# Side-chain chemistry at an antibody interface with 7,8-dihydroneopterin aldolase

A protein surface that mixes nonpolar side chains with charges and exposed backbone poses a double problem: a binder must cover the hydrocarbon without leaving polar groups stripped of water and unpaired. The site studied here, on the folate-pathway enzyme 7,8-dihydroneopterin aldolase from Sphingobacteriaceae, presented such a mixture to an antibody Fv. All structures and binding outcomes described below were predicted by computation, and none was measured.

Target sequence: MGSFKQKIALTNARFFAFHGYYPEEQILGNEFFVDISCTLTDFIKTDDTLTDTLNYESLYKVAKDEMAVPKKLLETVVGNILQRIQRDFPAIDEIDVTLKKNNPPFGGDITQATVSLHWKKDDSRHK

Starting Fv: VH: QVQLVQSGAEVKKPGSSVKVSCKASGYDIEEYLISWVRQAPGQGLEYLGIILVSKNRTNYNEKFKGRVTITADKSTSTAYMELSSLRSEDTAVYYCARFLVRGEDDEGGFDVWGQGTMVTVSS VL: DVVMTQSPLSLPVTLGQPASISCRSSQSVVDPAGVILLYWFQQRPGQSPRRLIYEASNRASGVPDRFSGSGSGTDFTLKISRVEAEDVGVYYCMQSFHQPITFGQGTKLEIK

The two are predicted to dock like this:
């Protein structure tokens, strides 16, 4: 018997939102993309039912809620998304969150700015 | 001083479009945002959208998305608002107003308003 | 959309007496830097709106000191310490933190 890792991900979820350091960004808004990847160790879903377990719709709802309230720093948004996933889905072993902001206000040839945060649970069998 | 002077009243039929002008004087139109706000007879104020003239960046109230277009002509210091597919419910006074972003000069919000343009939509 | 709810909607006041207008927002209007993006406007009969208060409590230039604003979070108040004849009109609160920008329904101030 091997062990299994399951990944559940939301990729390029698109939002028009108002995060930004500069005040005009919070009035005009920008296009953002959110990536969320979650890893569960030794988990296999064997029933064909929708439950309170982690799924793509749960990840989208977290992203949607956190993108709805403007923040100054993109790092804050990413941190809030990650922390909410930790709280709501305690069985998750790893979380990657990426927030991509299109057309930042000061980039010449820069078309996208990116912030990412990675978290991994400490192994409970510690050695 | 700073003034915003709008074009005159208009009477329109349903299904047509209206374009209202807002000429700025006494300041550089490229340094500030200009917004459009309307007021139906006997009603409150309703935001339509806003433009940052220097970057030609806009934000529209979702309620009017697809029907409202806000533009500006830097050479004439004039902003425009066009509302298409007019209905009787669009009968209102339309205002332009300069918006000051917070934190740049310690005052914020709509500091200067145009005189308003009455748009009447009737058959 | 953030709903701005004013109370009262009609405010008859005796000349020389104080007036108070309440505004509640359905969500916080405080930005990430701690700035309260809440404004008050006056619209006299037949005129364009005029900014009275910005950042909840700061009087705009040229506004008489009998006007004051206060409040935090979601509850805000405009006060007129001593109402004068030229104060007749409709008063609006507005928030600019959440798009779309939204106004209260207005409070009509009249002299008895």
């Amino acid at each position: 018997m091997g062990s299994f890792k399951q990944k559940i991900a939301l990729t390029n979820a698109r939002f028009f939102a108002f995060h930004g350091y500069y005040p005009e960004e919070q009035i005009l808004g920008n296009e953002f993309f959110v990536d969320i990847s979650c890893t569960l160790t030794d988990f296999i879903k064997t029933d064909d039912t929708l439950t309170d377990t982690l799924n793509y719709e749960s990840l989208y709802k977290v992203a949607k809620d956190e993108m709805a309230v403007p923040k100054k720093l993109l790092e804050t948004v990413v941190g809030n998304i990650l922390q909410r996933i930790q709280r709501d889905f305690p069985a998750i072993d790893e979380i990657d969150v990426t927030l991509k902001k299109n057309n930042p206000p000061f980039g010449g040839d820069i078309t996208q700015a990116t912030v990412s945060l990675h978290w991994k649970k400490d192994d409970s069998r510690h050695k | 001083q700073v003034q915003l002077v709008q074009s005159g009243a208009e009477v329109k039929k349903p299904g047509s479009s209206v374009k209202v002008s807002c000429k700025a004087s006494g300041y550089d139109i490229e340094e500030y945002l200009i917004s459009w706000v309307r007021q139906a007879p006997g009603q409150g104020l309703e935001y339509l959208g806003i433009i940052l003239v220097s970057k030609n960046r806009t934000n529209y109230n979702e309620k009017f998305k697809g029907r409202v277009t806000i533009t500006a002509d830097k050479s004439t210091s004039t902003a425009y608002m066009e509302l298409s597919s007019l209905r009787s419910e669009d009968t209102a006074v339309y205002y332009c107003a300069r918006f000051l972003v917070r934190g740049e000069d310690d005052e914020g919000g709509f500091d200067v308003w145009g005189q308003g343009t009455m748009v009447t939509v009737s058959s | 959309d953030v709903v701005m709810t004013q109370s009262p909607l009609s405010l008859p006041v005796t000349l020389g007496q104080p007036a108070s207008i309440s505004c509640r927002s359905s969500q916080s209007v405080v930005d990430p830097a701690g700035v309260i993006l809440l404004y008050w406007f006056q619209q006299r009969p037949g005129q364009s709106p005029r900014r009275l208060i910005y950042e909840a409590s700061n009087r705009a230039s040229g506004v008489p000191d009998r006007f004051s604003g206060s409040g935090s979070g979601t509850d805000f108040t405009l006060k007129i310490s001593r109402v004068e004849a030229e104060d007749v009109g409709v008063y609006y609160c507005m928030q600019s933190f959440h798009q779309p920008i939204t106004f209260g329904q207005g409070t009509k101030l009249e002299i008895k």

Residues were numbered sequentially along each chain, without an antibody numbering scheme. Binder residues are marked VH or VL, and unmarked residues belong to the target. Each design was made from, and compared with, the best one so far, called the baseline.

## VL Q99R

In CDR-L3, VL Gln99 lay against the target's Phe18 and hydrogen-bonded to the backbone of Ile27. Its replacement by arginine was computed to be strongly unfavorable. No reliable binding arrangement emerged, possibly because the longer, charged side chain could not fit beside these nonpolar residues.

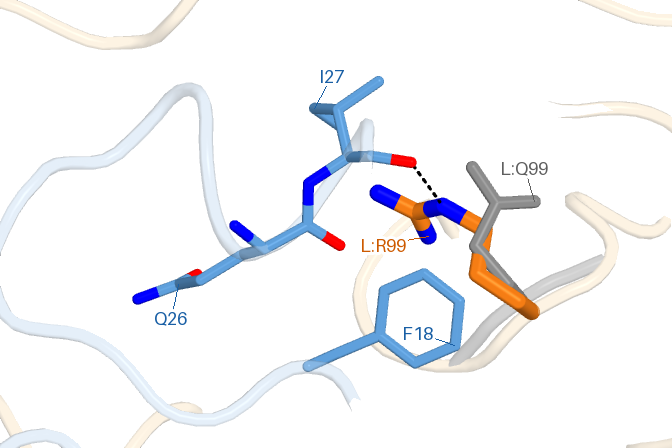
VL Q99R near Phe18, Gln26 and Ile27, with the old side chain in gray, the new one in orange and target residues in blue. Here and below, any dashes link polar atoms that lie close in one sampled model; the description keeps to bonds found in a majority of the models.

## VH L52N + VL D31M

Asparagine replaced VH Leu52, which rested on Leu28, and methionine replaced VL Asp31, which grazed Gln26. The pair was computed to be highly unfavorable, and the Fv could not be placed with confidence. Loss of nonpolar cover over Leu28 was a plausible cause, but the two effects could not be separated.

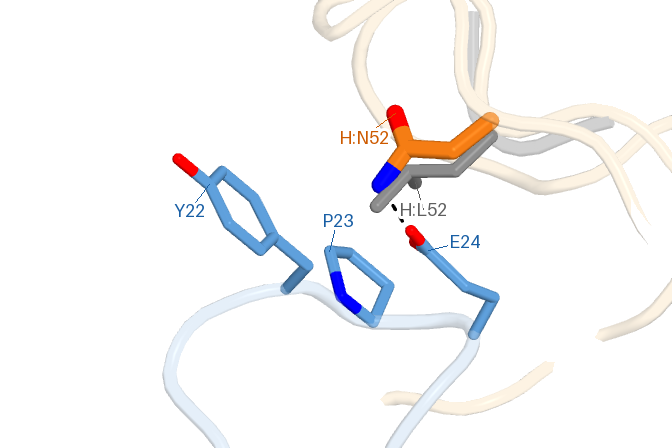
VH L52N with Tyr22, Pro23 and Glu24, the old binder superimposed on the new pose.

## VH N59A + VL S96A

Two residues became alanine: VH Asn59, which contacted Leu28 and hydrogen-bonded to its backbone, and VL Ser96, which scarcely reached Ile27. The computed effect was unfavorable, and the binding geometry became uncertain. Either lost polar group might have mattered.

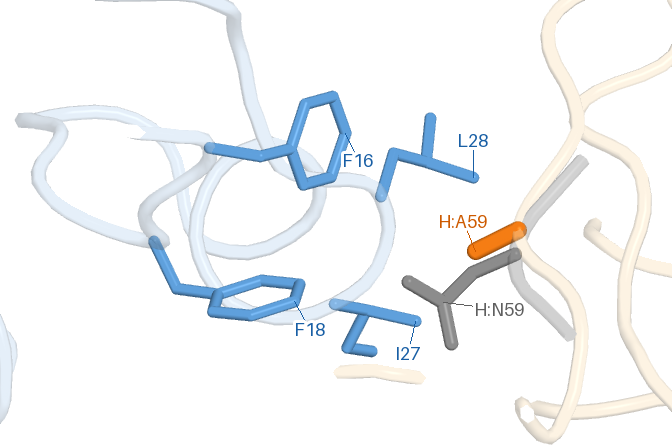
VH N59A beside Phe16, Phe18, Ile27 and Leu28.

## VL D31E

VL Asp31, in marginal contact with Gln26, was lengthened to glutamate. This was computed to be neutral, and the baseline stood. The glutamate found no stable partner, although VL Pro32 gained contact with Pro70. Keeping the charge at a peripheral position probably altered little.

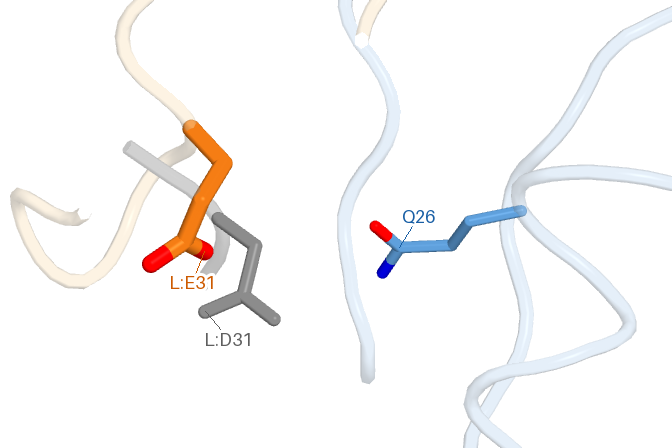
VL D31E next to Gln26.

## VH L33F + VL F97L

This design enlarged VH Leu33, which touched Leu28, and shrank VL Phe97, which touched Pro70. The prediction was essentially unchanged, and neither change was kept. VH Phe33 reached Glu24, Ile27 and Leu28, whereas VL Leu97 only brushed Gln26 and VH Asn59 lost its packing against Leu28. Gains and losses may have cancelled.

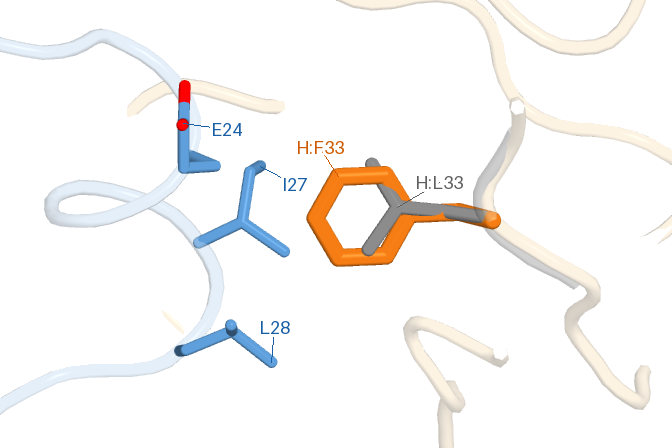
VH L33F among Glu24, Ile27 and Leu28.

## VL S96N

Asparagine was introduced at VL Ser96, on the fringe of Ile27. The change was computed to be unfavorable and gave no dependable complex. The serine's slight contact did not explain this result.

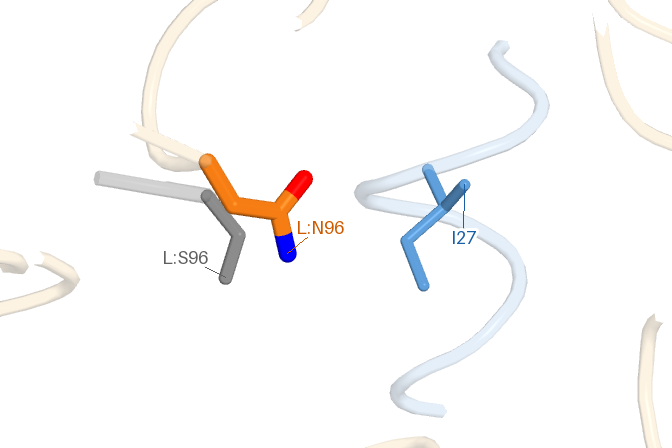
VL S96N alongside Ile27.

## VL A33Y

VL Ala33 in CDR-L1 had no persistent contact with the target. Tyrosine there was computed to be favorable and entered the baseline. It lay against Lys72 and hydrogen-bonded to the Tyr21 backbone, while VL Pro32 gained contact with Gln26. The ring probably spanned a gap that a methyl group could not, and the hydrocarbon stem of lysine is a suitable partner for an aromatic face.

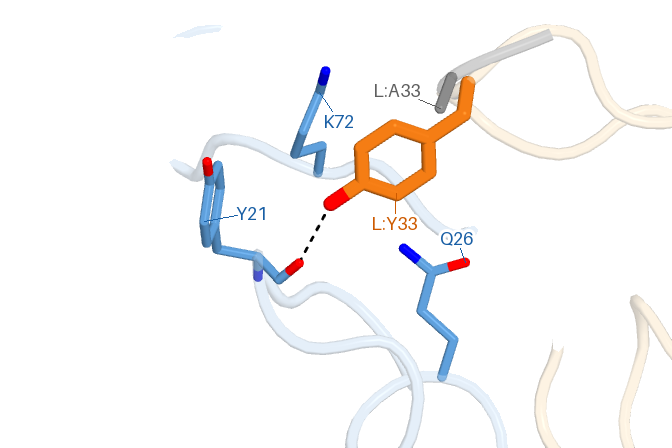
VL A33Y with Tyr21, Gln26 and Lys72.

## VL H98F

VL His98, which just reached Pro70, became phenylalanine. The computed outcome was favorable, so the change was carried forward. The new ring covered Val69 and Pro70, nonpolar residues that presumably suited it better than the polar imidazole.

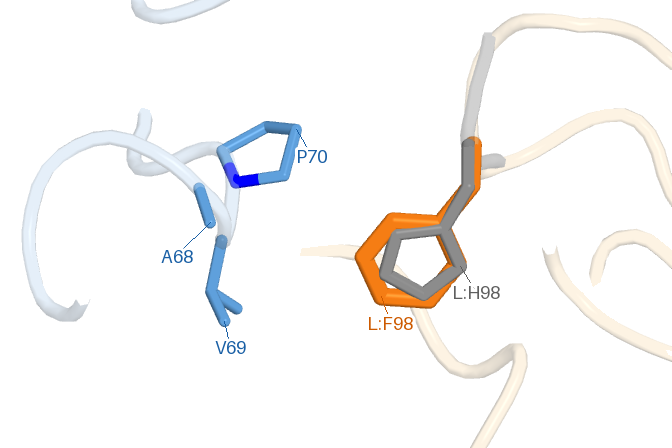
VL H98F beside Ala68, Val69 and Pro70.

## VH N59Y + VL F97L

Tyrosine replaced VH Asn59 at Leu28, and leucine replaced VL Phe97 at Pro70. Together they were computed to make little difference and were not retained. VH Tyr59 met Phe16 and Phe18, and VH Leu52 reached Glu24, but VL Leu97 only skimmed Pro70. VL Pro32 left Lys72, and VL Tyr33 moved its hydrogen bond from the backbone of Tyr21 to that of Lys72. Contacts appeared to have been redistributed without net benefit.

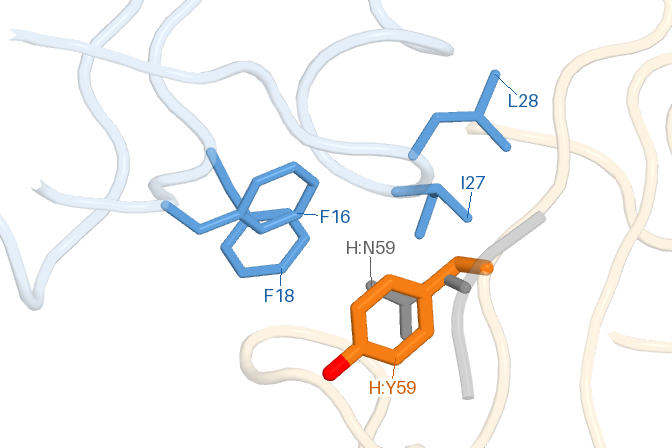
VH N59Y near Phe16, Phe18, Ile27 and Leu28.

## VH V101L

In CDR-H3, VH Val101 sat against Pro23. Extending it to leucine was computed to be favorable, giving a new baseline. The leucine touched Glu24 and Ile27 as well as Pro23, and this reach may have helped in the interface as it then stood.

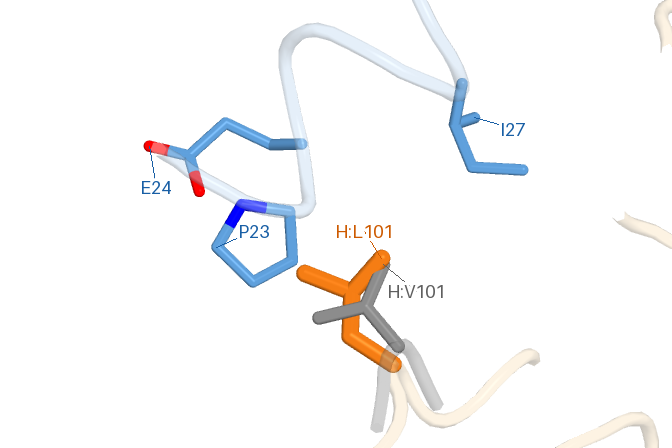
VH V101L with Pro23, Glu24 and Ile27.

## VH R57V

Valine replaced VH Arg57, which ran along Leu28 and hydrogen-bonded to the Gly29 backbone. The design was computed to be strongly unfavorable, with no well-defined binding mode. A short side chain lacking hydrogen-bond donors probably could not perform the arginine's dual role.

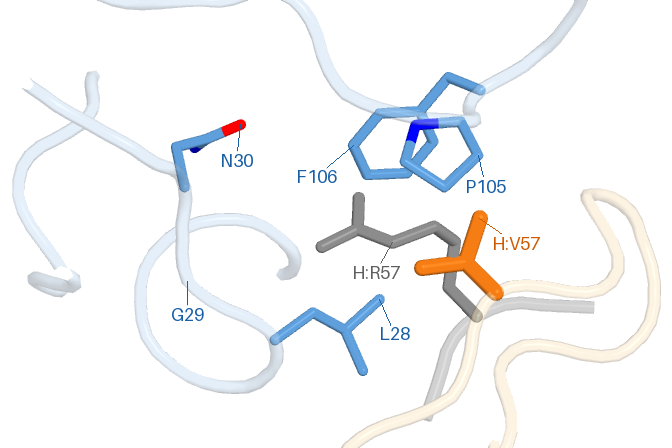
VH R57V with Leu28, Gly29, Asn30, Pro105 and Phe106.

## VL P32D + VL Y33F

Aspartate replaced VL Pro32, which contacted Gln26, Lys71 and Lys72, while phenylalanine replaced VL Tyr33, which touched Lys72 and bonded to the Tyr21 backbone. This combination was computed to be favorable, and both changes joined the baseline.

VL Asp32 lay against both lysines and hydrogen-bonded to the Lys72 backbone, and VL Phe33 contacted Tyr21 and Lys72. Nearby, VL Asp31 formed a salt bridge with Lys72, and VL Phe97 reached Val69. A more acidic loop plausibly complemented the lysines, although neither change was tested alone. The tyrosine hydroxyl appeared dispensable in this setting.

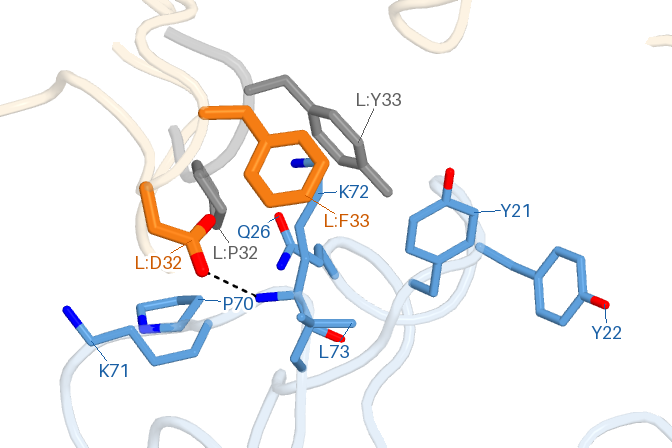
VL P32D + VL Y33F among target residues including Tyr21, Gln26, Lys71 and Lys72.

## VH L101P

VH Leu101, now touching Pro23 and Glu24, was changed to proline. The computed effect was neutral, and leucine stayed. Proline kept only the Pro23 contact, and VH Asn59 lost its packing on Leu28, suggesting that neither lost contact was essential.

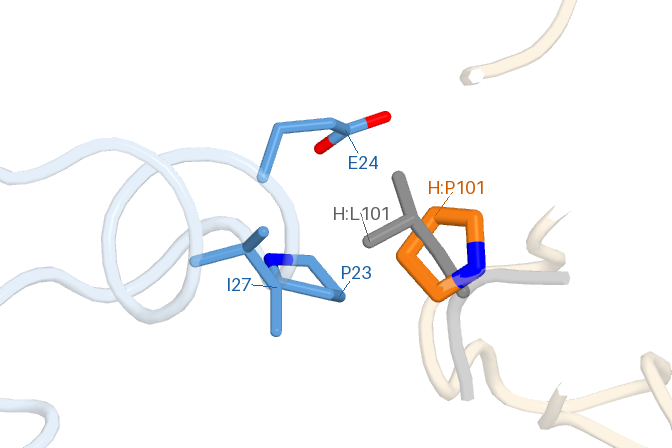
VH L101P near Pro23, Glu24 and Ile27.

## VH L101V

The same leucine, against Pro23 and Glu24, was returned to valine. This design was computed to be about equal to the baseline, which was retained. Valine touched only Pro23, while VH Leu33 regained contact with Leu28. Leucine's earlier advantage may therefore have depended on context, since CDR-L1 had changed in between.

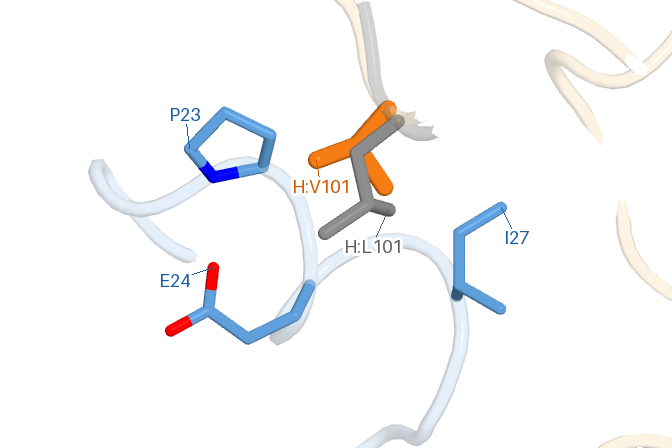
VH L101V beside Pro23, Glu24 and Ile27.

## VH I50Y

VH Ile50 in CDR-H2 rested on Ile27. Substituting tyrosine was computed to be highly unfavorable, and no trustworthy placement of the Fv resulted. The space beside Ile27 was probably too tight for a long ring with a polar tip.

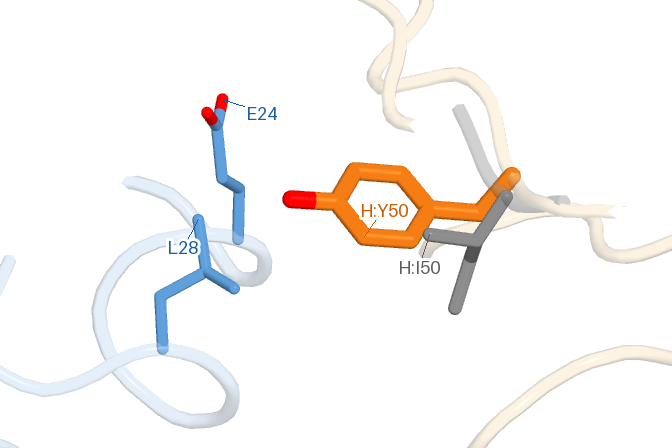
VH I50Y with Glu24 and Leu28, the old binder overlaid on the new pose.

## VL Q99V

Valine replaced VL Gln99, which still contacted Phe18 and bonded to the Ile27 backbone. The change was computed to be unfavorable and was not kept. Valine touched Phe18 and Ile27, and VH Lys55 reached Phe106, but the hydrogen bond was gone. Taken with the arginine result, this suggested a preference for a neutral hydrogen-bonding side chain of glutamine's length.

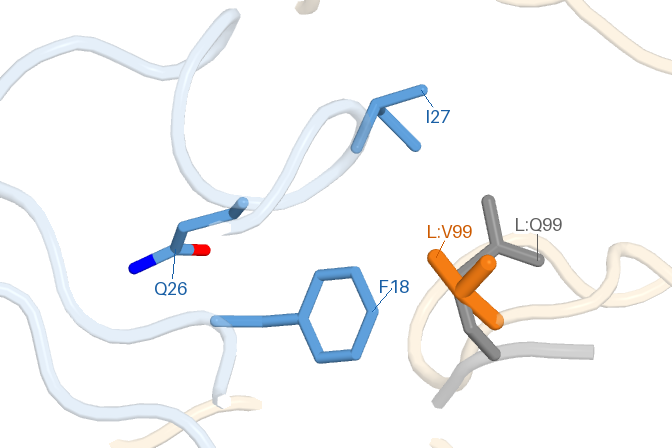
VL Q99V next to Phe18, Gln26 and Ile27.

## VH V101L + VL P32D + VL A33F + VL H98F

The best design carried these four changes. It was computed to be far more favorable than the starting Fv, and its interface was predicted with confidence.

Final Fv: VH: QVQLVQSGAEVKKPGSSVKVSCKASGYDIEEYLISWVRQAPGQGLEYLGIILVSKNRTNYNEKFKGRVTITADKSTSTAYMELSSLRSEDTAVYYCARFLLRGEDDEGGFDVWGQGTMVTVSS VL: DVVMTQSPLSLPVTLGQPASISCRSSQSVVDDFGVILLYWFQQRPGQSPRRLIYEASNRASGVPDRFSGSGSGTDFTLKISRVEAEDVGVYYCMQSFFQPITFGQGTKLEIK

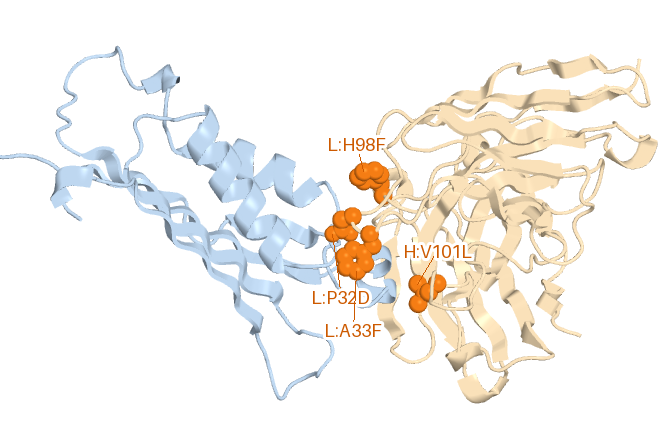
The final complex, with the target in pale blue, the binder in pale orange and side chains that differ from the start as orange spheres.

## What the predictions favored

The predictions favored a nonpolar cover over Ile27 and Leu28, supplied by aliphatic VH Ile50 and VH Leu52 and aromatic VH Phe99. Beside it, they favored side chains long enough to hydrogen-bond to the target backbone: VH Arg57 to Gly29, and VL Gln99 to Ile27. The target loop from Val69 to Lys72 was best matched by rings and acids, with VL Phe97 and VL Phe98 over Val69 and Pro70, VL Phe33 against Tyr21 and Lys72, and VL Asp31 and VL Asp32 facing the lysines. VH position 101 was ultimately permissive, with leucine, valine and proline all covering Pro23.

The changes to avoid, on these predictions, were removal of the backbone-bonding groups at VH 57 or VL 99, arginine at VL 99, a bulky ring at VH 50 and asparagine at VL 96. A polar residue at VH 52, methionine at VL 31 and alanine at VH 59 or VL 96 were also suspect, though each was examined only as part of a pair.